# Designing a nanobody against a streptococcal HeH/LEM domain

Target, the HeH/LEM domain from Streptococcus: MNKYRSTVDFTSRAEGVSCSEGQIVELDGAVANQINDKASEKFPDYAPFLELVERKKQTVADIKKALEEKGIDYPSKATKEELLALLVE

Starting binder, a nanobody (VHH): DVQLVESGGGLVQPGGSLRLSCAASGFTFSLGAMGWFRQAPGKEREFIGAINLYSGRTYYAVSEKGRFTISRDNSKNTLYLQMNSLRPEDTAVYYCAADTDDSLGLILSLEYLYWGQGTLVTVSS

Folding the sequences together gives this model.
Amino acid sequence: MNKYRSTVDFTSRAEGVSCSEGQIVELDGAVANQINDKASEKFPDYAPFLELVERKKQTVADIKKALEEKGIDYPSKATKEELLALLVE
Amino acid sequence: DVQLVESGGGLVQPGGSLRLSCAASGFTFSLGAMGWFRQAPGKEREFIGAINLYSGRTYYAVSEKGRFTISRDNSKNTLYLQMNSLRPEDTAVYYCAADTDDSLGLILSLEYLYWGQGTLVTVSS
């Protein structure tokens, strides 16, 4: 989902991720956080292993789907910003 | 049947030097990633340094940089740790660890698969 740059050559078997230093990978934010948390514990001098390069771009349709899954109503003419504000609550 | 056997530990005086060896078998040595760790009594295991055995690229803990050197001899399937300027606080059991999956660009593993039994290094007058 998001794009990350690897800062070191590493393997994380639990998450199924292997990266060379400088490699760009796409990962969910939760997965990247798990990897970085373990990296900070085990290799603090080299953490974080993954640096965010680009957040996934959310479309209006993506935000609407997420609101619908949470049971949150929204105006049909709401802007992307207005929809995001409803989702954060 | 992966095996890692550390050797070369012993009693050494402060300021002295010691070279540890880790004899490895049961995997394609030159394709592995290996590291050195240590554990002093009552402390958590501490990272010293790691090496990609294919490329020879190394990572060291900042505190050990300049005193400890990792090397290998791929013809003998052996990893080394050269320790210089030893201090009493370097007293610990020293371990080698390996991740033997075929991942050529990898040095640091969050889950090293294999560990040796350790070799005791005592630094004392």
């Amino acid at each position: 989902m998001n794009k990350y740059r690897s800062t070191v050559d590493f393997t994380s078997r639990a998450e199924g991720v292997s990266c060379s230093e400088g490699q760009i990978v796409e990962l969910d934010g939760a997965v990247a956080n798990q990897i970085n948390d373990k990296a900070s514990e085990k290799f603090p001098d080299y953490a974080p292993f993954l640096e965010l390069v680009e957040r996934k771009k959310q479309t209006v349709a993506d935000i609407k789907k997420a609101l619908e899954e949470k049971g949150i109503d929204y105006p049909s003419k709401a802007t992307k910003e207005e929809l995001l504000a409803l989702l954060v609550e | 049947d992966v095996q890692l056997v550390e050797s070369g530990g012993g009693l050494v005086q402060p300021g002295g030097s010691l070279r540890l060896s880790c004899a490895a078998s049961g995997f394609t040595f030159s394709l592995g990633a290996m590291g050195w760790f240590r554990q002093a009594p009552g402390k958590e295991r501490e990272f010293i340094g790691a090496i990609n055995l294919y490329s020879g690229r190394t990572y060291y803990a900042v505190s050990e940089k300049g005193r400890f050197t990792i090397s290998r001899d791929n013809s003998k399937n052996t990893l080394y740790l050269q320790m210089n300027s030893l201090r009493p606080e370097d007293t610990a059991v020293y371990y080698c660890a390996a991740d033997t999956d075929d991942s050529l660009g990898l040095i640091l593993s969050l889950e090293y698969l294999y560990w040796g039994q350790g070799t005791l290094v005592t630094v004392s007058s």

The site on the target included a short strand, Phe10 to Ser12, flanked by Val8 and Asp9 on one side and Arg13 and Ala14 on the other. Nearby lay a largely polar stretch from Ser18 to Glu21. Helices and loops supplied a hydrophobic patch of Ile35, Ala39, Phe43, Tyr46 and Phe49, along with Lys38 and Lys42.

All structures and changes in binding described here were computed by a model, not measured. Residues are numbered sequentially along each chain, not by an antibody scheme.

## Trial 1: G105K

Lysine replaced Gly105 in the binder's CDR3, the third of its recognition loops. The starting design could not be placed reliably on the target, so the glycine had no assignable contacts. The variant scored about level with the start and was not kept. Its placement was also uncertain, so adding a long, positive side chain had not settled the complex.

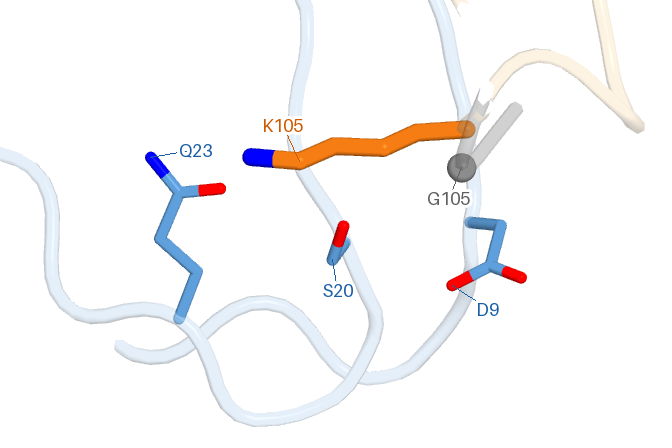
G105K is shown with the old residue in gray, the new one in orange, and target residues Asp9, Ser20 and Gln23 in blue. Dashes in these pictures mark polar contacts in a single prediction; the text follows the consensus of the predictions, so the two can differ.

## Trial 2: D99Y

Asp99 in CDR3, also without known partners, became tyrosine. Predicted affinity fell relative to the start. The replacement traded a negative charge for a bulky aromatic ring, but no dependable structure showed which mattered.

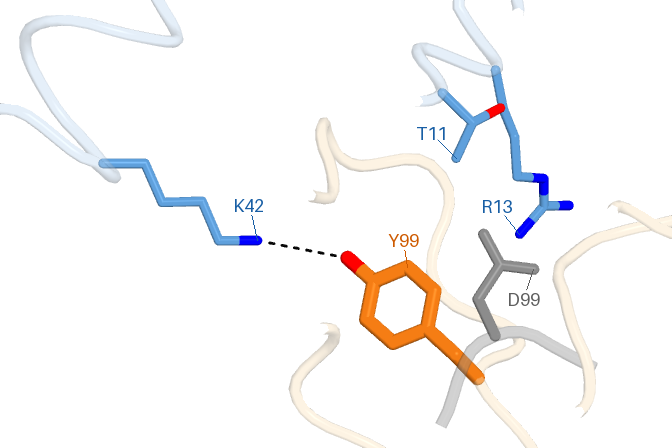
D99Y is shown with target residues Thr11, Arg13 and Lys42.

## Trial 3: D101E/L113D

This trial lengthened the acidic side chain of Asp101 and turned hydrophobic Leu113 into an acid. Neither CDR3 residue had defined contacts. The pair scored below the start. The binding geometry stayed unresolved, and the loss could not be assigned to either replacement.

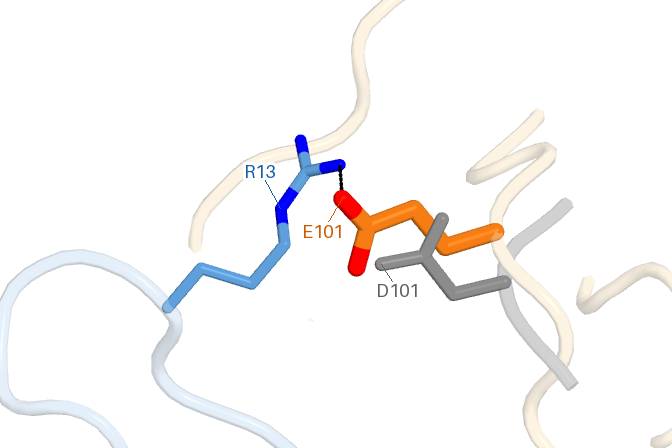
D101E is shown with the target's Arg13.

## Trial 4: D101N

The binder's Asp101, its contacts still unknown, became asparagine, which has a similar shape but no charge. Computed binding was essentially unchanged, and the start remained the best design so far. No clear interface emerged, and this charge appeared to matter little in the starting sequence.

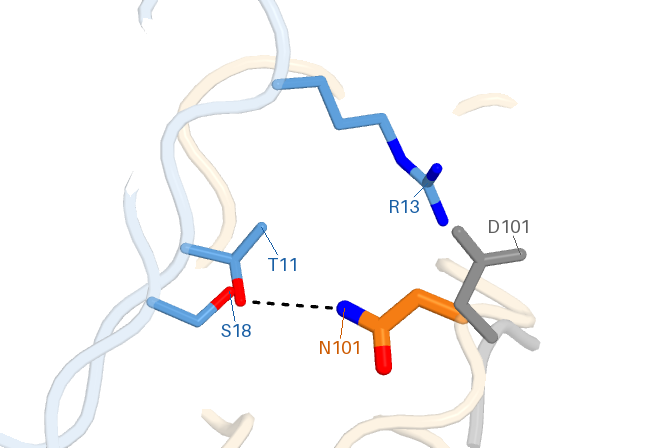
D101N is shown with target residues Thr11, Arg13 and Ser18.

## Trial 5: E111W

Tryptophan replaced Glu111, another CDR3 residue with no established partner. The variant was inferior to the start by the score. A large indole ring helps when it finds a surface to cover, but the model gave no trustworthy arrangement, leaving the decline unexplained.

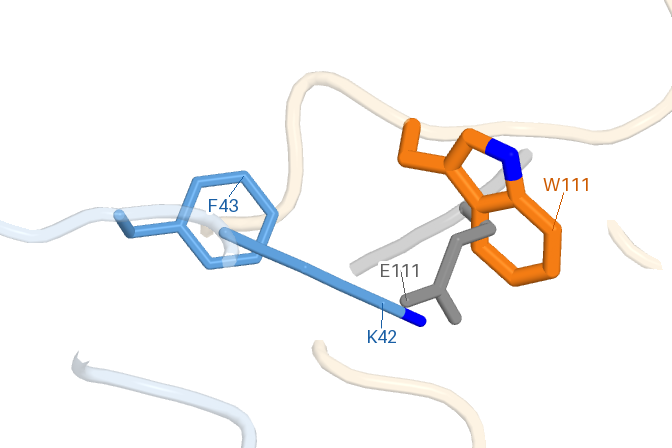
E111W is shown with target residues Lys42 and Phe43.

## Trial 6: L110G

Leu110 in CDR3, likewise without defined contacts, lost its side chain by becoming glycine. Predicted affinity rose, and L110G was carried forward.

The binder now took up a definite position, although Gly110 itself made no stable contact with the target. The benefit was therefore probably indirect. Glycine permits backbone angles that leucine disfavors, and either that freedom or the removal of a hydrophobic side chain may have helped the neighboring residues settle.

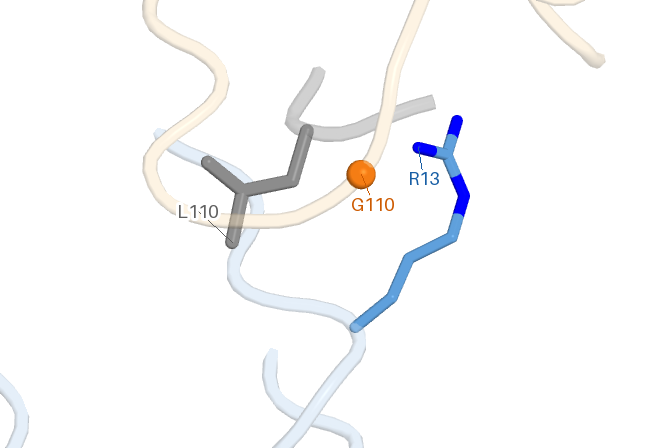
L110G is shown with the target's Arg13.

## Trial 7: N52H/D99H

Histidine replaced both Asn52 in CDR2 and Asp99 in CDR3. Asn52 had rested against the target's Asp9 and hydrogen-bonded to it, while Asp99 had formed a salt bridge with the target's Arg13.

By the model, this variant was less likely to bind than the L110G design. Its contacts could not be determined. Histidine cannot offer arginine a negative charge, and its ring may have fitted poorly beside Asp9. The drop with D99Y was also consistent with a preference for an acid at position 99, although either replacement could have been responsible here.

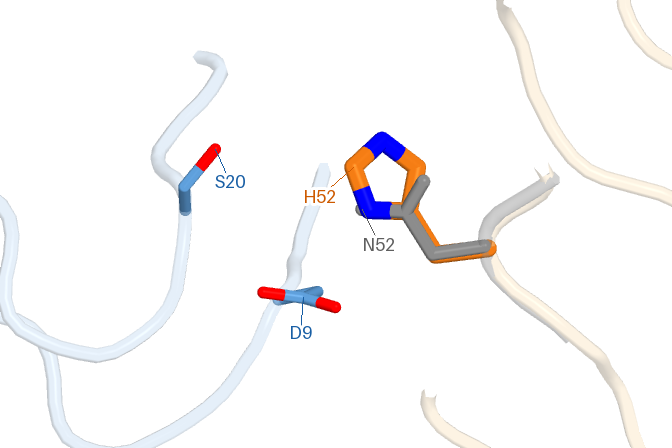
N52H is shown with target residues Asp9 and Ser20.

## Trial 8: Y59F/L108F

Tyr59 in CDR2 and Leu108 in CDR3 both became phenylalanine. Tyr59 had lain against the target's Val8, Asp9 and Tyr46, with hydrogen bonds to Glu21 and the Asp9 backbone. Leu108 had nestled among target residues Ser12, Ile35, Lys38, Ala39, Phe43 and Phe49, while its backbone bonded to Thr11 and Lys42.

Computed binding went down sharply, and the binder no longer had a reliable orientation. Phenylalanine lacks the hydroxyl that tyrosine uses for hydrogen bonds. It is also larger and more rigid than leucine, so it may have crowded the pocket around position 108. Either effect, or both, could explain the loss.

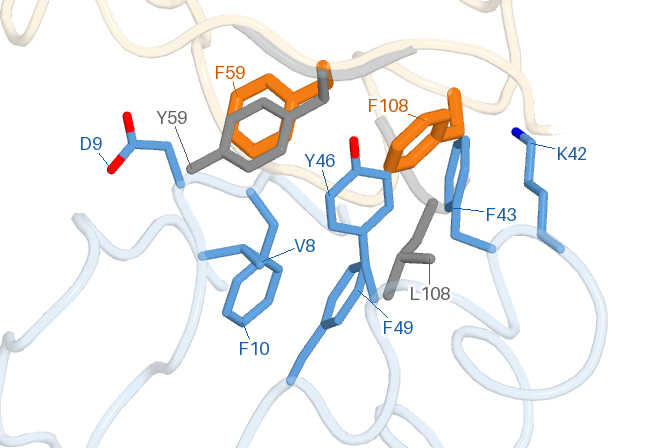
Y59F/L108F is shown with target residues including Val8, Asp9, Phe43, Tyr46 and Phe49.

## Trial 9: D101E/L104R

In CDR3, Asp101 became glutamate and Leu104 became arginine. Asp101 had made no lasting contact. Leu104 had leaned on the target's Asp9, Phe10, Ser18 and Cys19, with its backbone hydrogen-bonded to Thr11.

The variant scored far above the best design so far, and both replacements were kept alongside L110G. Arg104 preserved the packing and backbone bonds of the leucine and added hydrogen bonds to the target's Ser20 and Gln23. Glu101 still had no steady partner.

Arginine plausibly suited this spot because its hydrocarbon stem can pack while its tip reaches polar groups. The contacts pointed toward L104R, but it was not tested alone.

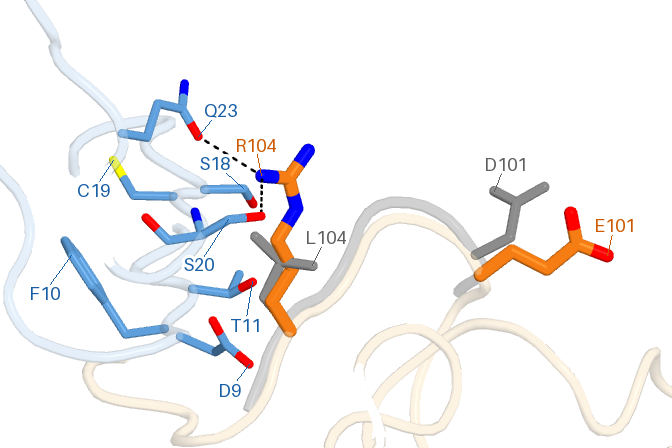
D101E/L104R is shown with target residues including Phe10, Ser18, Cys19, Ser20 and Gln23.

## Trial 10: L106G

Glycine replaced Leu106 in CDR3. The leucine side chain had touched the target's Val8, Phe43, Tyr46 and Phe49, while its main chain paired with those of Asp9 and Thr11.

Predicted affinity fell steeply, and the model could no longer seat the binder with confidence. This single replacement showed how much the design depended on Leu106. Glycine can still form backbone hydrogen bonds, so the likely cost was lost hydrophobic packing, perhaps compounded by a floppier loop.

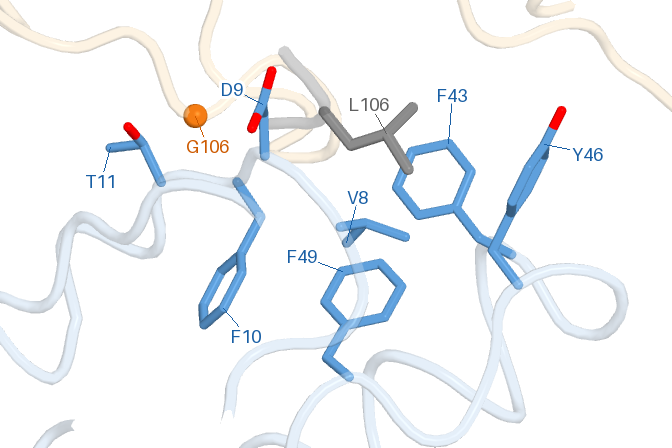
L106G is shown with target residues including Val8, Phe43, Tyr46 and Phe49.

## Trial 11: L106G/G110L

This trial removed the Leu106 side chain from the aromatic patch and restored leucine at position 110, where glycine had only grazed the target's Arg13 and Lys42. The result was far inferior to the best design so far by the score.

The binder shifted, and Leu110 took over the pocket and backbone bonds earlier seen for Leu108. Gly106 made only glancing contacts. Glu101 gained a salt bridge to the target's Arg13, and Ile107 gained packing and a backbone bond with Asp9, but the binder's Asn52 and Ser55 lost their hold on Asp9. The loop seemed to have slipped along the target strand, filling the pocket at the expense of CDR2 contacts.

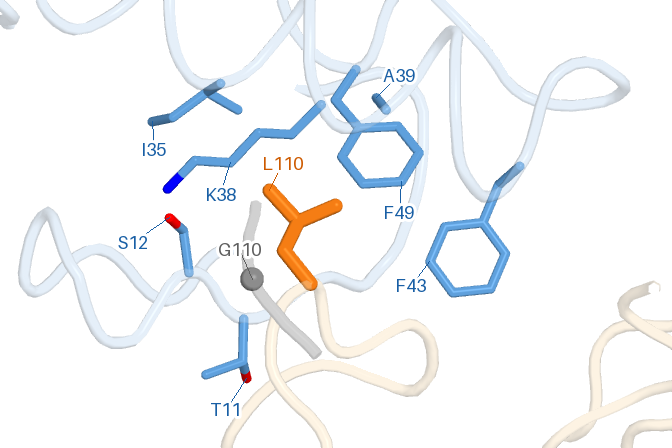
G110L is shown with target residues including Thr11, Ile35, Ala39, Phe43 and Phe49.

## Trial 12: G105K/G110L

Lysine replaced Gly105, which had brushed the target's Asp9, and leucine replaced Gly110, which had lightly touched Arg13 and Lys42. The model rated the variant much less likely to bind than the best design so far.

No credible complex emerged. Losing both glycines may have restricted the shapes available to CDR3. G105K had been neutral at the start, but that said little about its effect on a loop already seated on the target.

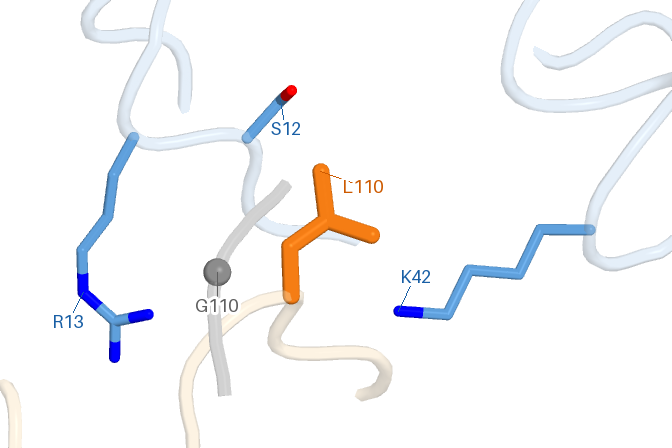
G110L is shown with target residues Ser12, Arg13 and Lys42.

## Trial 13: F29S/T100S

Serine replaced Phe29 in CDR1 and Thr100 in CDR3, neither of which had touched the target consistently. Computed binding went up, and both replacements joined the best design so far.

The serines made no steady contacts either, but the interface adjusted elsewhere. The binder's Tyr59 gained a hydrogen bond to Asp9, and its Ser109 gained a main-chain bond with Arg13 while giving up packing against Ala14. Arg104 lost its packing against the target's Ser18 and its bond to Gln23, so those contacts appeared dispensable. Smaller side chains may have let the loops relax, though the contribution of each replacement was unclear.

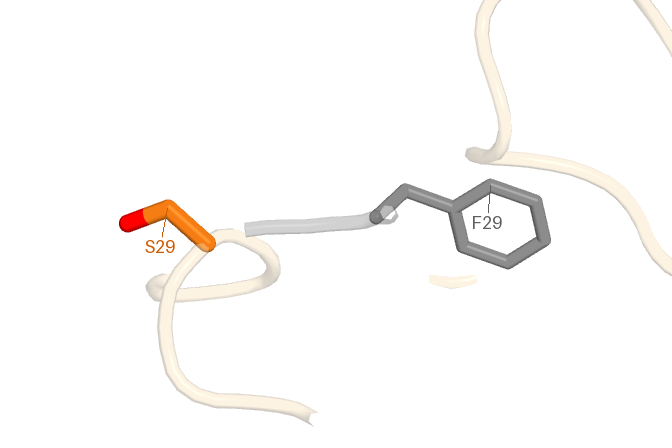
F29S is shown, with no target residue close enough to be drawn.

## Trial 14: G105K/G110L

The pair from trial 12 was applied to the serine-containing design, in which Gly105 skimmed the target's Asp9 and Gly110 skimmed Arg13. The variant scored far below the best design so far.

The binder moved, with Lys105 lying against the target's Ser20 and Leu110 again entering the pocket around Ile35 and Ala39. Framework residues Phe37, Phe47 and Val62 made new contacts with the target's Phe43, Tyr46 and Asp45, respectively, while Asn52 and Ser55 again let go of Asp9.

A similar slip with different companion replacements suggested that Leu110 competed with Leu108 for the pocket. Such competition could also explain why L110G had helped.

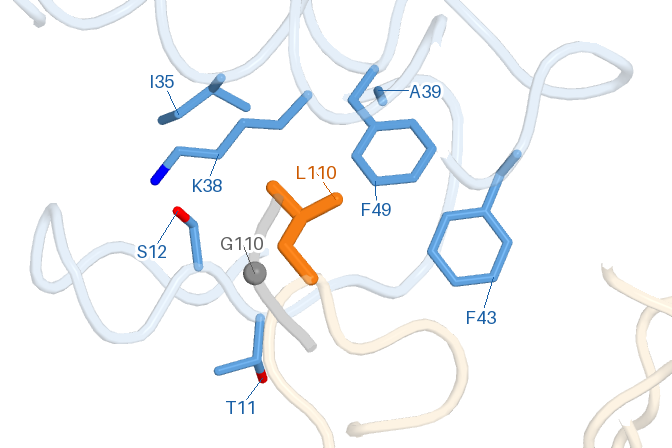
G110L is shown with target residues including Ser12, Ile35, Lys38, Phe43 and Phe49.

## Trial 15: G105K/L106G

Gly105, in marginal contact with the target's Asp9, became lysine, and Leu106 became glycine. The leucine had covered the target's Phe43, Tyr46 and Phe49 and paired its backbone with Asp9 and Thr11.

Predicted affinity fell by a wide margin, and no contacts could be assigned. Losing Leu106 had been enough to cause a large drop in trial 10, so it probably sufficed here, whatever the lysine did.

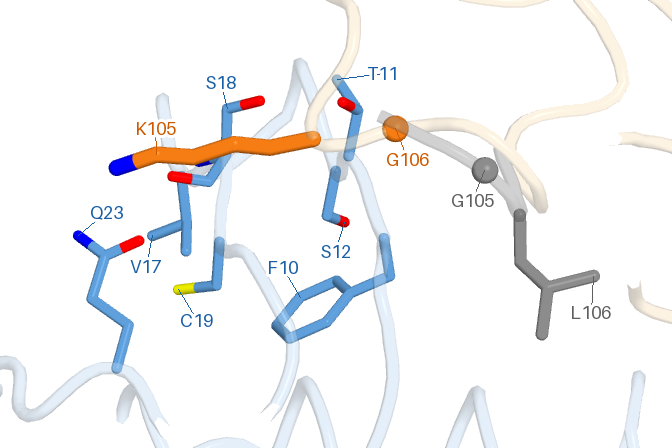
G105K/L106G is shown with target residues including Phe10, Thr11, Ser18 and Cys19.

## Trial 16: Y59D/L106V

Aspartate replaced Tyr59, which had contacted the target's Val8 and Tyr46 and hydrogen-bonded to Asp9. Valine replaced Leu106 on the aromatic patch.

Computed binding went far down, leaving the binder without a dependable placement. Aspartate removed the ring and may have been repelled by the target's Asp9 and Glu21. Valine is hydrophobic but shorter than leucine, and may not have reached the aromatic rings. The trial did not separate these effects.

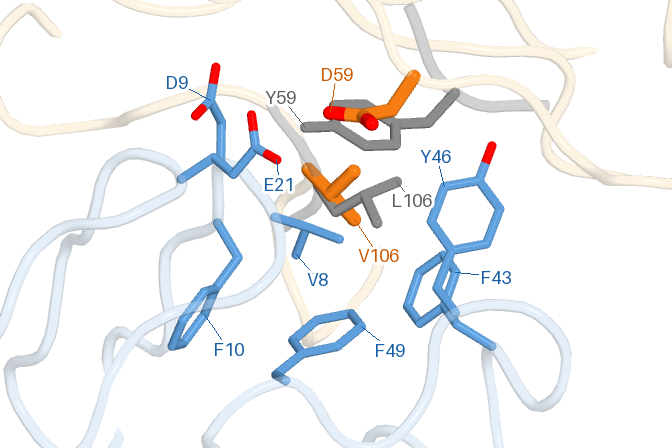
Y59D/L106V is shown with target residues including Asp9, Glu21, Phe43, Tyr46 and Phe49.

## The final design and what the target wants

The overall best design came from trial 13 and carried F29S/T100S/D101E/L104R/L110G. It scored far above the start, and its interface was predicted with moderate confidence.

Final sequence: DVQLVESGGGLVQPGGSLRLSCAASGFTSSLGAMGWFRQAPGKEREFIGAINLYSGRTYYAVSEKGRFTISRDNSKNTLYLQMNSLRPEDTAVYYCAADSEDSRGLILSGEYLYWGQGTLVTVSS

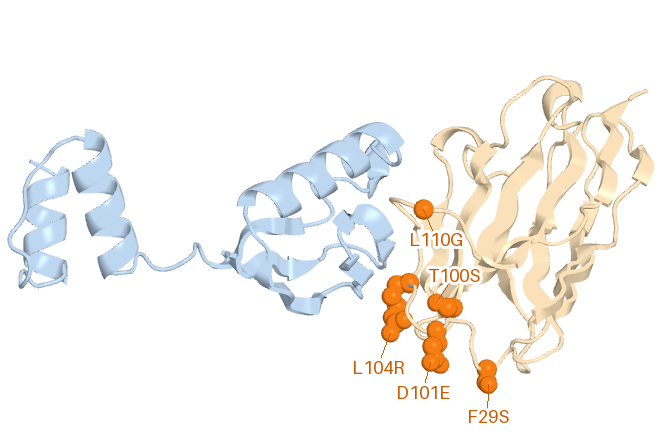
The whole final complex is shown with the target in pale blue, the binder in pale orange, and side chains that differ from the start as orange spheres.

The predictions favored a CDR3 that ran along the target strand, with the backbones of Leu106, Leu108 and Ser109 bonded to the stretch from Asp9 to Arg13. Leucines at 106 and 108 covered the hydrophobic patch. Position 104 suited a long side chain with a polar tip, such as arginine, lying against the target's Asp9, Phe10 and Cys19. Glycine was preferred to leucine at 110, and serines at 29 and 100 helped as a pair.

Around this core, the favored design matched the target's charges. Its Asp99 paired with Arg13, while Asn52, Ser55 and Tyr59 in CDR2 hydrogen-bonded to Asp9, and Arg57 formed salt bridges with Asp9 and Glu21.

The predictions argued most directly against stripping the side chain from position 106 or placing a rival leucine at 110. Largely on evidence from paired replacements, they also discouraged enlarging Leu108, shortening Leu106, or giving up Asn52, Tyr59 or the acid at 99. New contacts did not rescue variants in which CDR3 slipped and Asn52 and Ser55 released the target's Asp9.